# Substitutions in a nanobody designed against a Bacteroidota histidine kinase

The target is a histidine kinase from Bacteroidota, possibly a single domain of it.

Target sequence: MNKNGEIIIIEDDADDQFILEEAFEVLGYSNARRYFPDGEVALEYLHSTDKLPFLILSDINLPRLSGFELREKLNNDAELKLKCIPYLYFTTALNHKVVIDAYSTSAQGFFVKPNNFDELRDTLRVIMDYWTKCAAPNNF

Starting nanobody (the binder), numbered sequentially: QVQLVESGGGLVQPGRSLRLSCAASGYTDGFYLMAWYRQAPGKQRELVASILKSGRSRYADSVKGRFTISRDNGKNTVYLQMNSLKPEDTAVYYCNVKMGGYWGQGTQVTVSS

A model of the two together, with the target as the first chain:
């Protein structure tokens, strides 16, 4: 199982990165966290790395390449598609159309950023526990 | 409701110091990440410093070594000690609680000879 793989986080706000890292530290997961401020830098890393990430958490509203556009590029890339990395949205905006659009493009999860730390920690625990126990292609 | 009240701004000469305070009150889950932002005329609001409930902190490059953020968790108050002030530090300084998106009214800091 690749349960110790990197957690890829695409988030352009430095304070959001700061509090996400604190939440992972409090939870005590050993997975390394790798933060990217935009989707193009993240895509370049995914092409060049020989590591298999555990999962991707992506904001939707990102500079240069949106979270939706990044997901589309991953789905259309034959090499990266075969890595079967879980792709989850983690974003501030929630409306019915955005959720429908996310799942219509095969999102493996859509989560709204909580407005308090306890809920943030609990949400990340649920994500990590689900994918750790999940029989996913990248988690054998 | 969350209320953020800044104080400590003023007019000072270059090279001098000021200490800003922000008292937070109201219902919340502990004010986990508190920050200072500033906005100079005609510019976008920018992060100055932020501090977690644990005391871990971050600084903008432009203020590192001159400014210190601190907090008193018992009072839900965040402080910004601003040393070696420069004319470039002139701005309205805003207190922020990141989770929840709460902002204070701002306090003016003017650094001028």
């Amino acid at each position: 199982m690749n349960k110790n793989g990197e957690i890829i986080i695409i988030e352009d706000d430095a304070d959001d990165q700061f509090i996400l890292e604190e939440a992972f530290e409090v939870l005590g997961y050993s997975n390394a966290r790798r933060y990217f401020p935009d989707g193009e830098v993240a895509l370049e890393y995914l092409h060049s790395t020989d590591k298999l990430p555990f999962l991707i958490l992506s904001d939707i509203n990102l500079p240069r390449l949106s979270g939706f556009e990044l997901r589309e590029k991953l789905n259309n890339d034959a090499e990266l598609k075969l890595k079967c990395i879980p792709y989850l949205y983690f974003t501030t905006a929630l409306n019915h159309k955005v959720v429908i659009d996310a799942y219509s493009t095969s999102a493996q999860g859509f989560f709204v950023k909580p407005n308090n730390f306890d809920e943030l920690r609990d949400t990340l625990r649920v994500i990590m526990d689900y994918w750790t126990k999940c029989a996913a292609p990248n988690n054998f | 409701q969350v209320q953020l009240v800044e104080s400590g701004g003023g007019l000072v000469q270059p090279g001098r110091s000021l200490r800003l305070s922000c008292a937070a009150s109201g219902y919340t889950d502990g004010f986990y990440l508190m920050a200072w932002y500033r906005q100079a005329p005609g510019k976008q609001r920018e992060l100055v410093a932020s501090i977690l409930k644990s005391g871990r902190s971050r600084y903008a490059d432009s203020v590192k070594g001159r400014f210190t953020i601190s907090r008193d968790n018992g009072k839900n108050t965040v402080y910004l000690q601003m040393n070696s002030l420069k004319p470039e530090d002139t701005a309205v300084y805003y207190c922020n609680v990141k989770m929840g998106g709460y902002w204070g009214q701002g306090t003016q800091v003017t650094v001028s000879s």

All structures and binding outcomes described here come from prediction, and none has been measured.

## CDR1 and CDR2 along the F18 helix

Step 1 makes R58L in CDR2, and predicted affinity for the target is maintained. The leucine lies against target A14 and F18, just as the arginine does. This suggests that the position works through its aliphatic carbons and has little need of a charge. The starting design remains the running best.

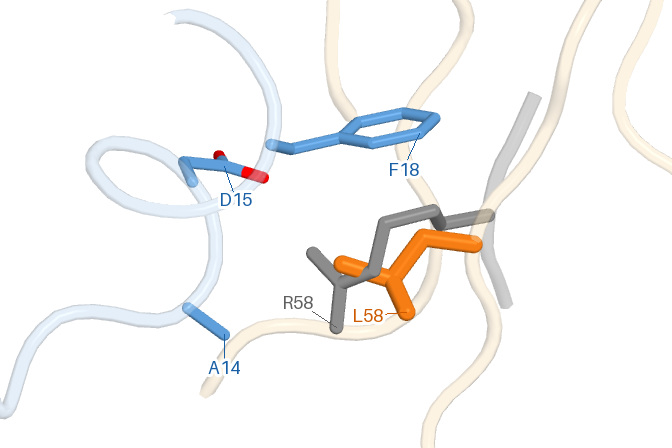
R58L with target A14, D15 and F18; in all close-ups the old side chain is gray, the new one orange and the target's residues blue. Here and below, any dashes link polar atoms that lie close in one sampled model; the text follows the consensus of the predictions, so the two can differ.

In step 2, the interaction made by the L33V variant is predicted to lose strength against the running best. L33, in CDR1, rests on target D15, F18 and I19. The variant cannot be placed reliably, so its contacts are unknown, but the shorter valine may fail to reach this partly hydrophobic surface. Leucine stays.

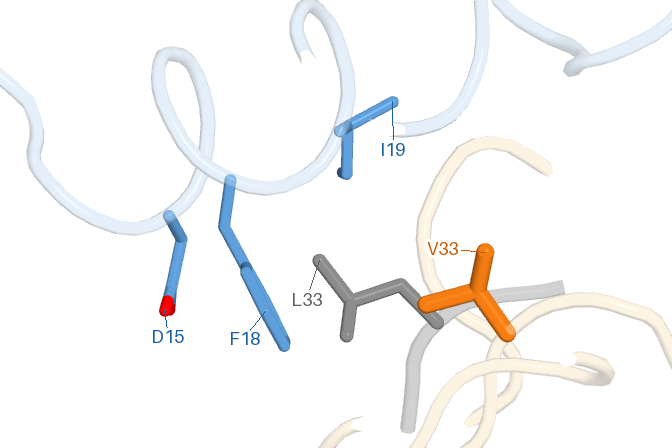
L33V with target D15, F18 and I19.

For S54T in CDR2, step 3, the computed change in binding is an increase. Serine and threonine both only graze target E22, so the contacts do not explain the gain. T54 is carried forward in the new running best.

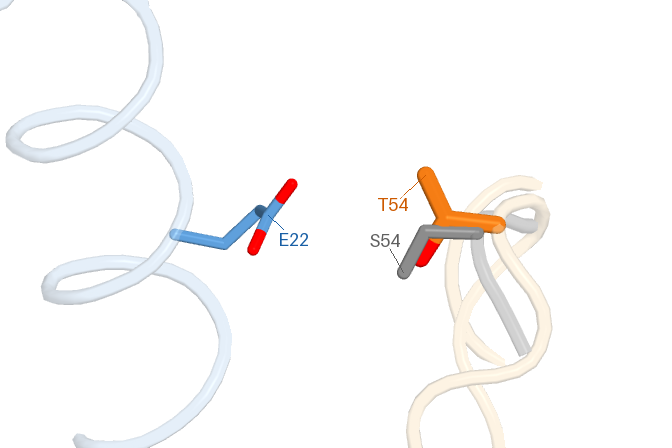
S54T with target E22.

## The CDR loops, from D13 to F117

Step 4, K98P in CDR3, is a probable improvement in modelled binding. The lysine forms salt bridges with target D13 and D16 and lies against D15 and D16, whereas proline keeps only the D15 contact. The contacts therefore do not account for the gain. Proline may favor a useful backbone shape, and exposed salt bridges can contribute little once the cost of shedding water is paid. P98 joins the running best.

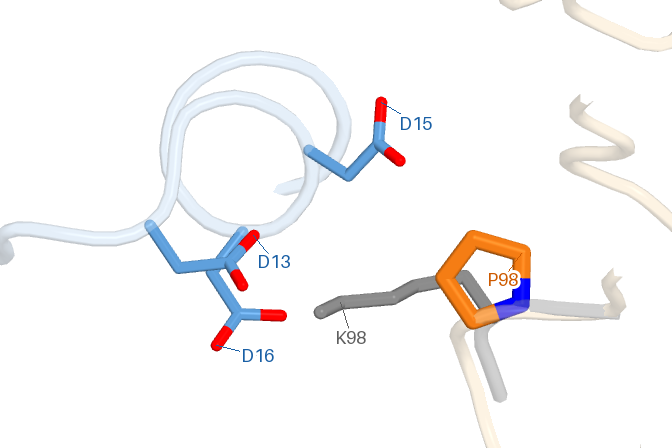
K98P with target D13, D15 and D16.

With Y32H in CDR1, step 5, predicted binding comes out weaker than for the running best. The tyrosine contacts target I19, E22 and F117 and hydrogen-bonds to E22. Histidine retains the hydrophobic partners but, in this background, loses E22 altogether, which plausibly explains the decline. The substitution is not kept.

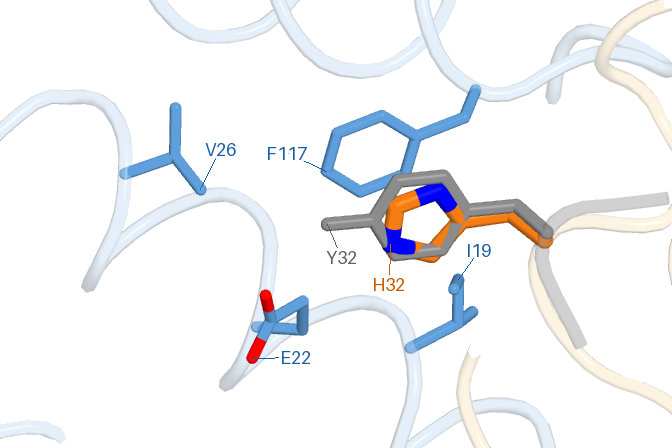
Y32H with target I19, E22, V26 and F117.

Step 6 introduces K53V in CDR2, and predicted affinity worsens. The lysine has no persistent partner, while valine reaches target F117 and the surrounding interface rearranges. Binder Y32 picks up target N115 and N116, and binder L52 picks up target I19. However, Y32 leaves target E22, and the binder's framework residue Y37 loses its hydrogen bond to target D15. The added packing apparently does not repay these polar losses, and K53 stays.

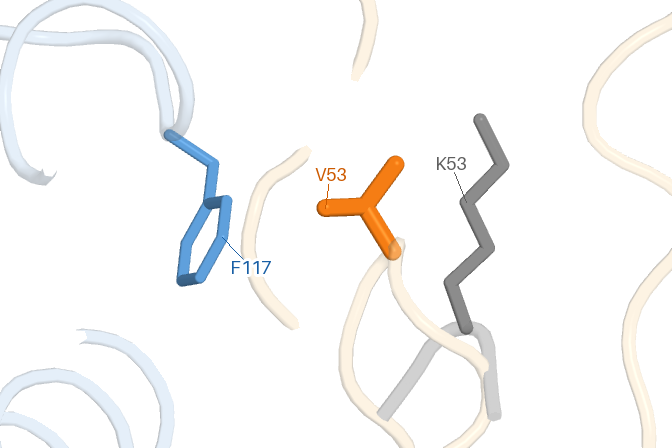
K53V with target F117.

In step 7, the Y27T variant is expected to keep the strength of the running best. The CDR1 tyrosine hydrogen-bonds to the backbone of target N115, while threonine makes no lasting contact. That peripheral bond thus seems dispensable. With nothing gained, Y27 remains.

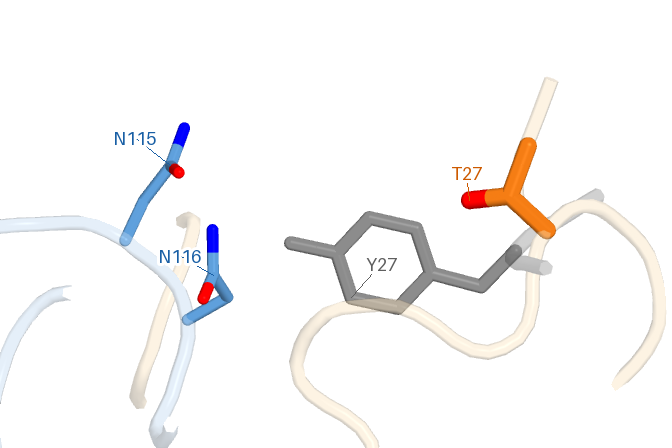
Y27T with target N115 and N116.

Step 8 combines D29G and Y32H in CDR1 with G100P in CDR3, and computed binding decreases. Glycine gives up the aspartate's glancing contact with target N116, and H32 again holds target I19 and F117 without E22. P100 settles against target N115, which the glycine only brushes, but neighboring binder M99 loses target F117. The loss of E22 echoes step 5, although the other substitutions may also contribute. The set is discarded.

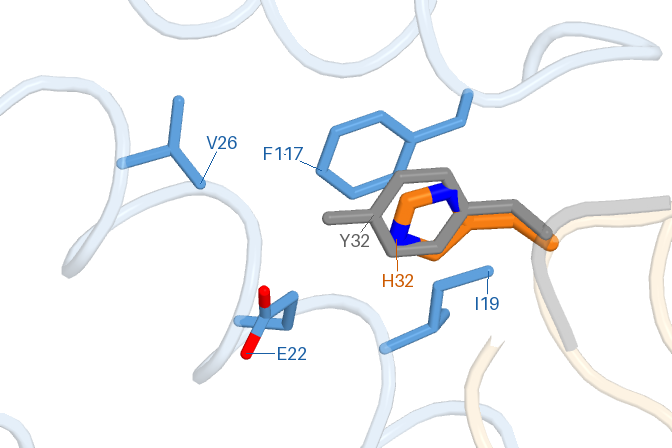
Y32H with target I19, E22, V26 and F117.

## The CDR2 strands facing A14, D15 and F18

Step 9, R58F, is a probable impairment of modelled binding. In the running best, the arginine contacts target F18 and hydrogen-bonds to the backbone of target A14. Phenylalanine keeps only F18. Leucine cannot make that bond either and is tolerated in step 1, so the rigid ring may simply fit less well than an aliphatic chain. R58 is retained.

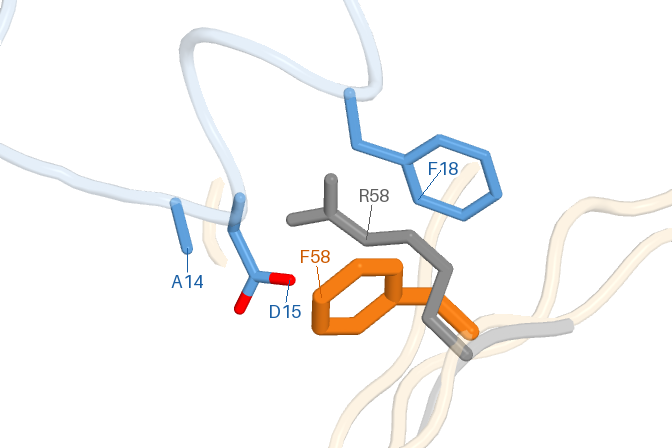
R58F with target A14, D15 and F18.

With S50R, step 10, predicted binding comes out far weaker than for the running best. The small CDR2 serine hydrogen-bonds to target D15 and sits against F18. The arginine variant has no trustworthy bound arrangement. A positive charge might seem suited to an aspartate, but there is probably no room for so long a side chain. Serine stays.

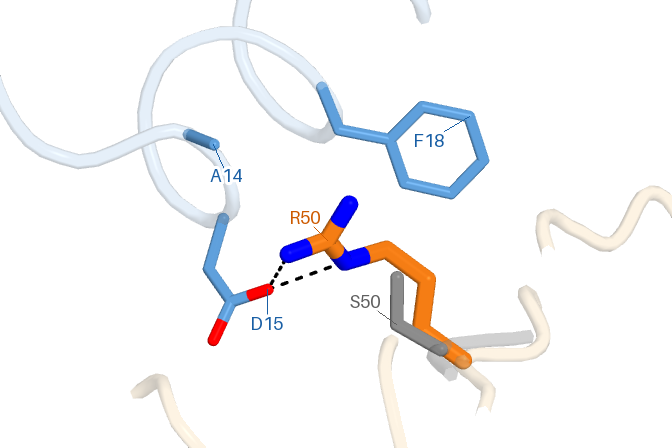
S50R with target A14, D15 and F18.

Step 11 tests S50W, and predicted affinity worsens sharply. Again the binder cannot be positioned with confidence. Tryptophan replaces the hydroxyl that engages target D15 with a large ring system. Similar results from such chemically different residues point to size as the limit, and S50 is kept.

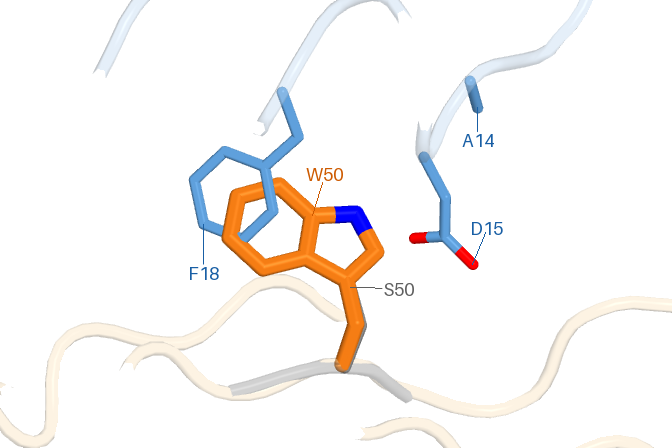
S50W, laid onto the earlier design's pose, with target A14, D15 and F18.

## Contacts around D15, F18 and E22

Step 12 makes Y32H, P98K and G100P together, and the interaction is predicted to gain strength over the running best. This time H32 preserves the tyrosine's contacts with target I19, E22 and F117, including the hydrogen bond to E22. The returning K98 restores salt bridges to target D13 and D16 and lies against D15 and I19. P100, like the glycine, only skims target N115, and binder R56 loses its salt bridge to target E22.

No single substitution can be credited. The contrast with steps 5 and 8, both made with P98, suggests that the fit of H32 depends on the rest of the binder. All three substitutions are carried forward, alongside T54.

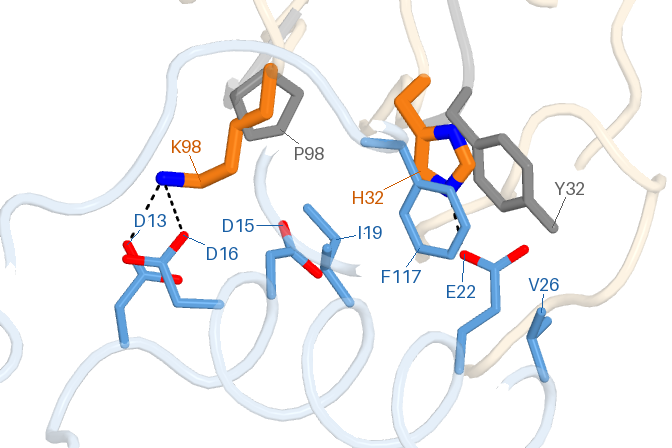
Y32H and P98K with target D13, D15, D16, I19, E22, V26 and F117.

For R58K, step 13, the computed binding shows essentially no change. Lysine contacts target F18 as arginine does. Together with the leucine result, this suggests that a flexible aliphatic chain suffices, with or without a charged tip. The running best keeps R58.

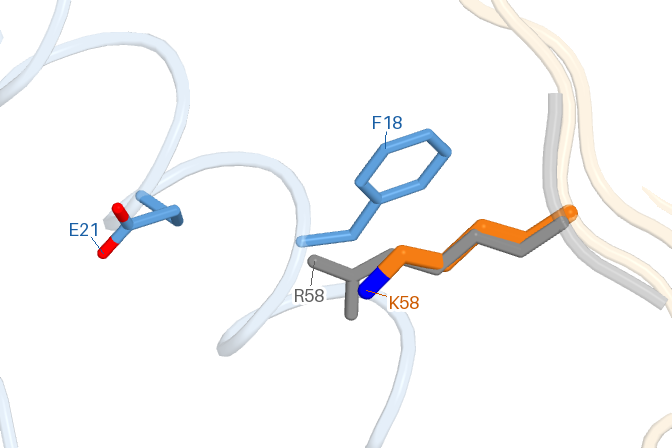
R58K with target F18 and E21.

Step 14, S50T, is a probable impairment of modelled binding. Threonine preserves the hydrogen bond to target D15 and adds packing against D15 and F18, but binder H32 loses target I19. Even an extra methyl group may be enough to shift the binder, in keeping with the larger penalties for arginine and tryptophan. Serine is retained.

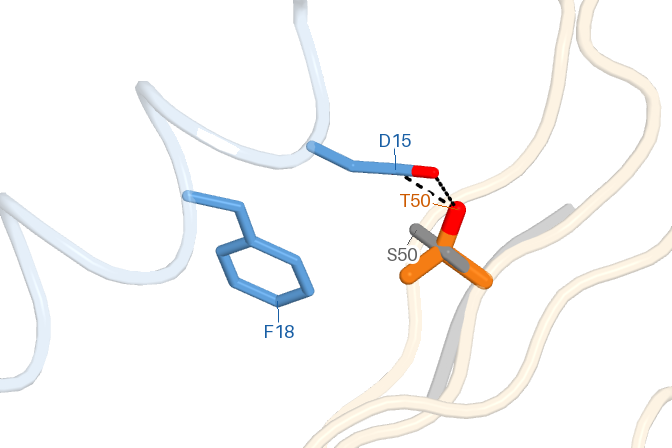
S50T with target D15 and F18.

With the CDR2 substitutions S50I, L52I and R56N, step 15, predicted binding comes out far weaker than for the running best. Beforehand, S50 hydrogen-bonds to target D15, L52 rests on target F18 and E22, and R56 contacts F18 while forming a salt bridge with target E25. No dependable complex emerges for the variant. It removes a hydroxyl and a charge and adds branching near the backbone. Crowding at position 50 would fit the earlier steps, but the effects cannot be separated, and the set is dropped.

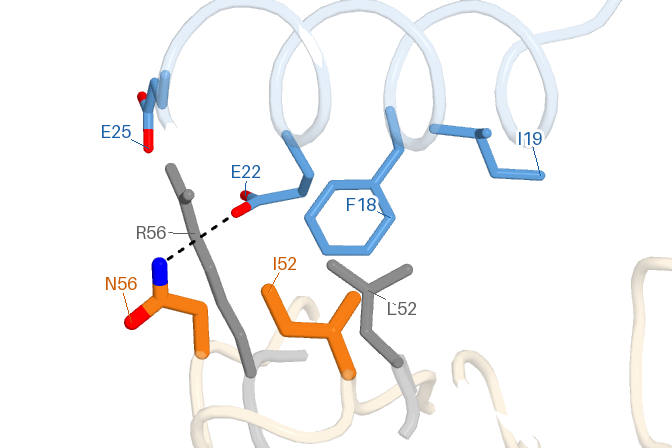
L52I and R56N with target F18, I19, E22 and E25.

Step 16 makes L52W alone, and predicted affinity worsens greatly. Tryptophan keeps the leucine's partners, target F18 and E22, and extends to I19 and F117, while binder R56 regains a salt bridge to E22. Binder H32, however, loses I19 and all contact with E22, including its hydrogen bond. The indole appears to intrude on the surface that H32 uses, so its wider reach comes at a neighbor's expense. L52 stays.

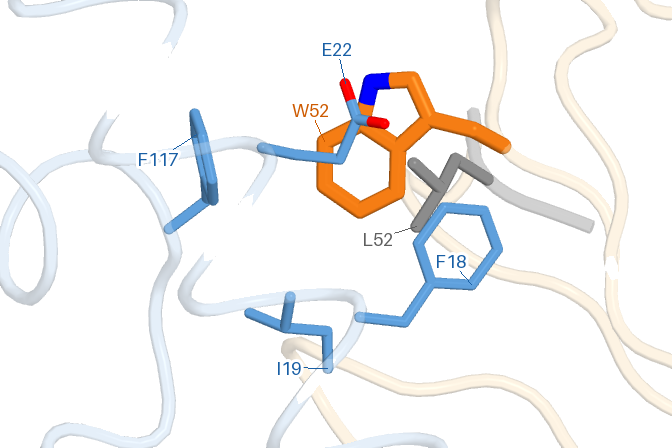
L52W with target F18, I19, E22 and F117.

In step 17, the variant carrying L33N, R58V and K98Y is predicted to lose much of its strength against the running best. Its placement is too uncertain to assign contacts. The substitutions put a polar amide where L33 meets target D15 and I19, shorten the chain that reaches target F18, and remove the charge paired with target D13 and D16. Any of these could matter, though step 4 shows that the charge is not always needed. None is kept.

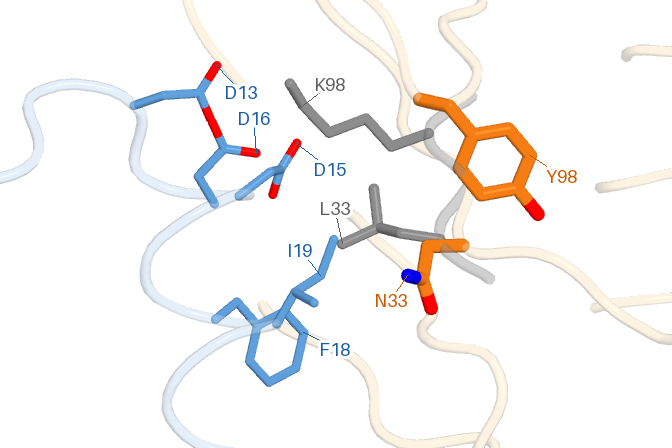
K98Y and L33N, laid onto the earlier design's pose, with target D13, D15, D16, F18 and I19.

For H32V, step 18, the computed change in binding is a decrease. Valine still contacts target I19 and F117, but it loses E22 and has no side-chain donor to offer it. Binder R56 switches its salt bridge from target E25 to E22, apparently without compensating. Histidine is retained.

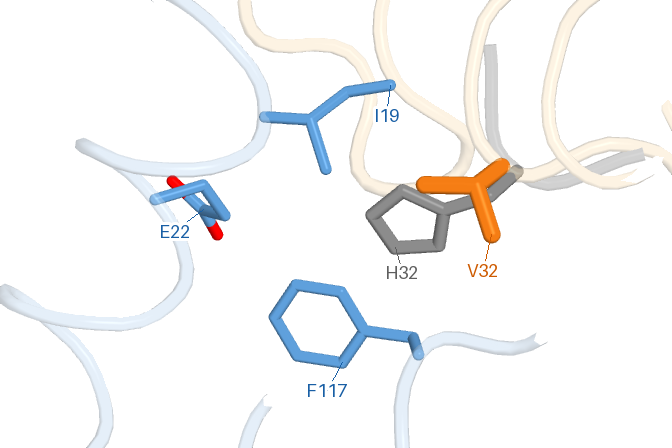
H32V with target I19, E22 and F117.

## The complete interface

The best design overall is the one from step 12, which differs from the start by Y32H, S54T and G100P. It is predicted to bind far better than the starting nanobody, and its modelled interface is of moderate confidence.

Final sequence: QVQLVESGGGLVQPGRSLRLSCAASGYTDGFHLMAWYRQAPGKQRELVASILKTGRSRYADSVKGRFTISRDNGKNTVYLQMNSLKPEDTAVYYCNVKMPGYWGQGTQVTVSS

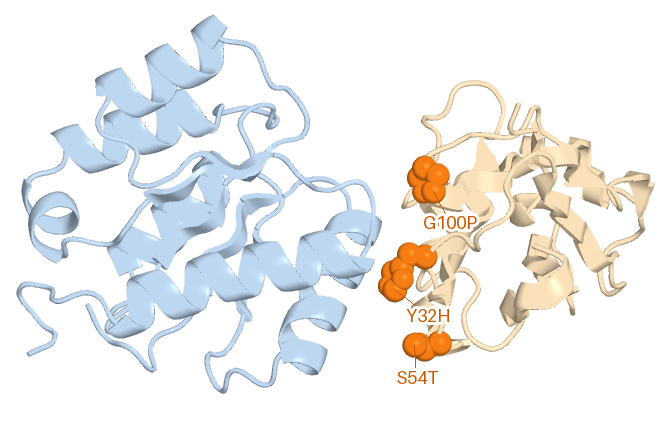
The whole final complex, with the target in pale blue, the binder in pale orange and the side chains that differ from the start as orange spheres.

The predictions favor a binder that covers the target's hydrophobic F18, I19 and F117 while supplying hydrogen bonds to D15 and E22. Binder position 32 does best with a ring that both packs and donates a bond to E22, either tyrosine or, in a suitable background, histidine. Position 50 favors the small hydroxyl of serine, which engages target D15 together with binder Y37. Leucine suits binder positions 33 and 52, and M99 spans target I19, N115, N116, F117 and L120, although it is never varied.

Other positions allow more choice. Binder K98 complements target D13 and D16, yet proline also serves in one background. Binder R56 contacts target F18 and pairs with a nearby glutamate, while position 58 accepts arginine, lysine or leucine against F18. Threonine is favored over serine at binder position 54, for reasons the contacts do not reveal.

The predictions disfavor enlarging binder position 50, shortening L33 to valine, and placing tryptophan at 52 or phenylalanine at 58. They also weigh against adding hydrophobic contact where it pulls binder residue 32 away from target E22.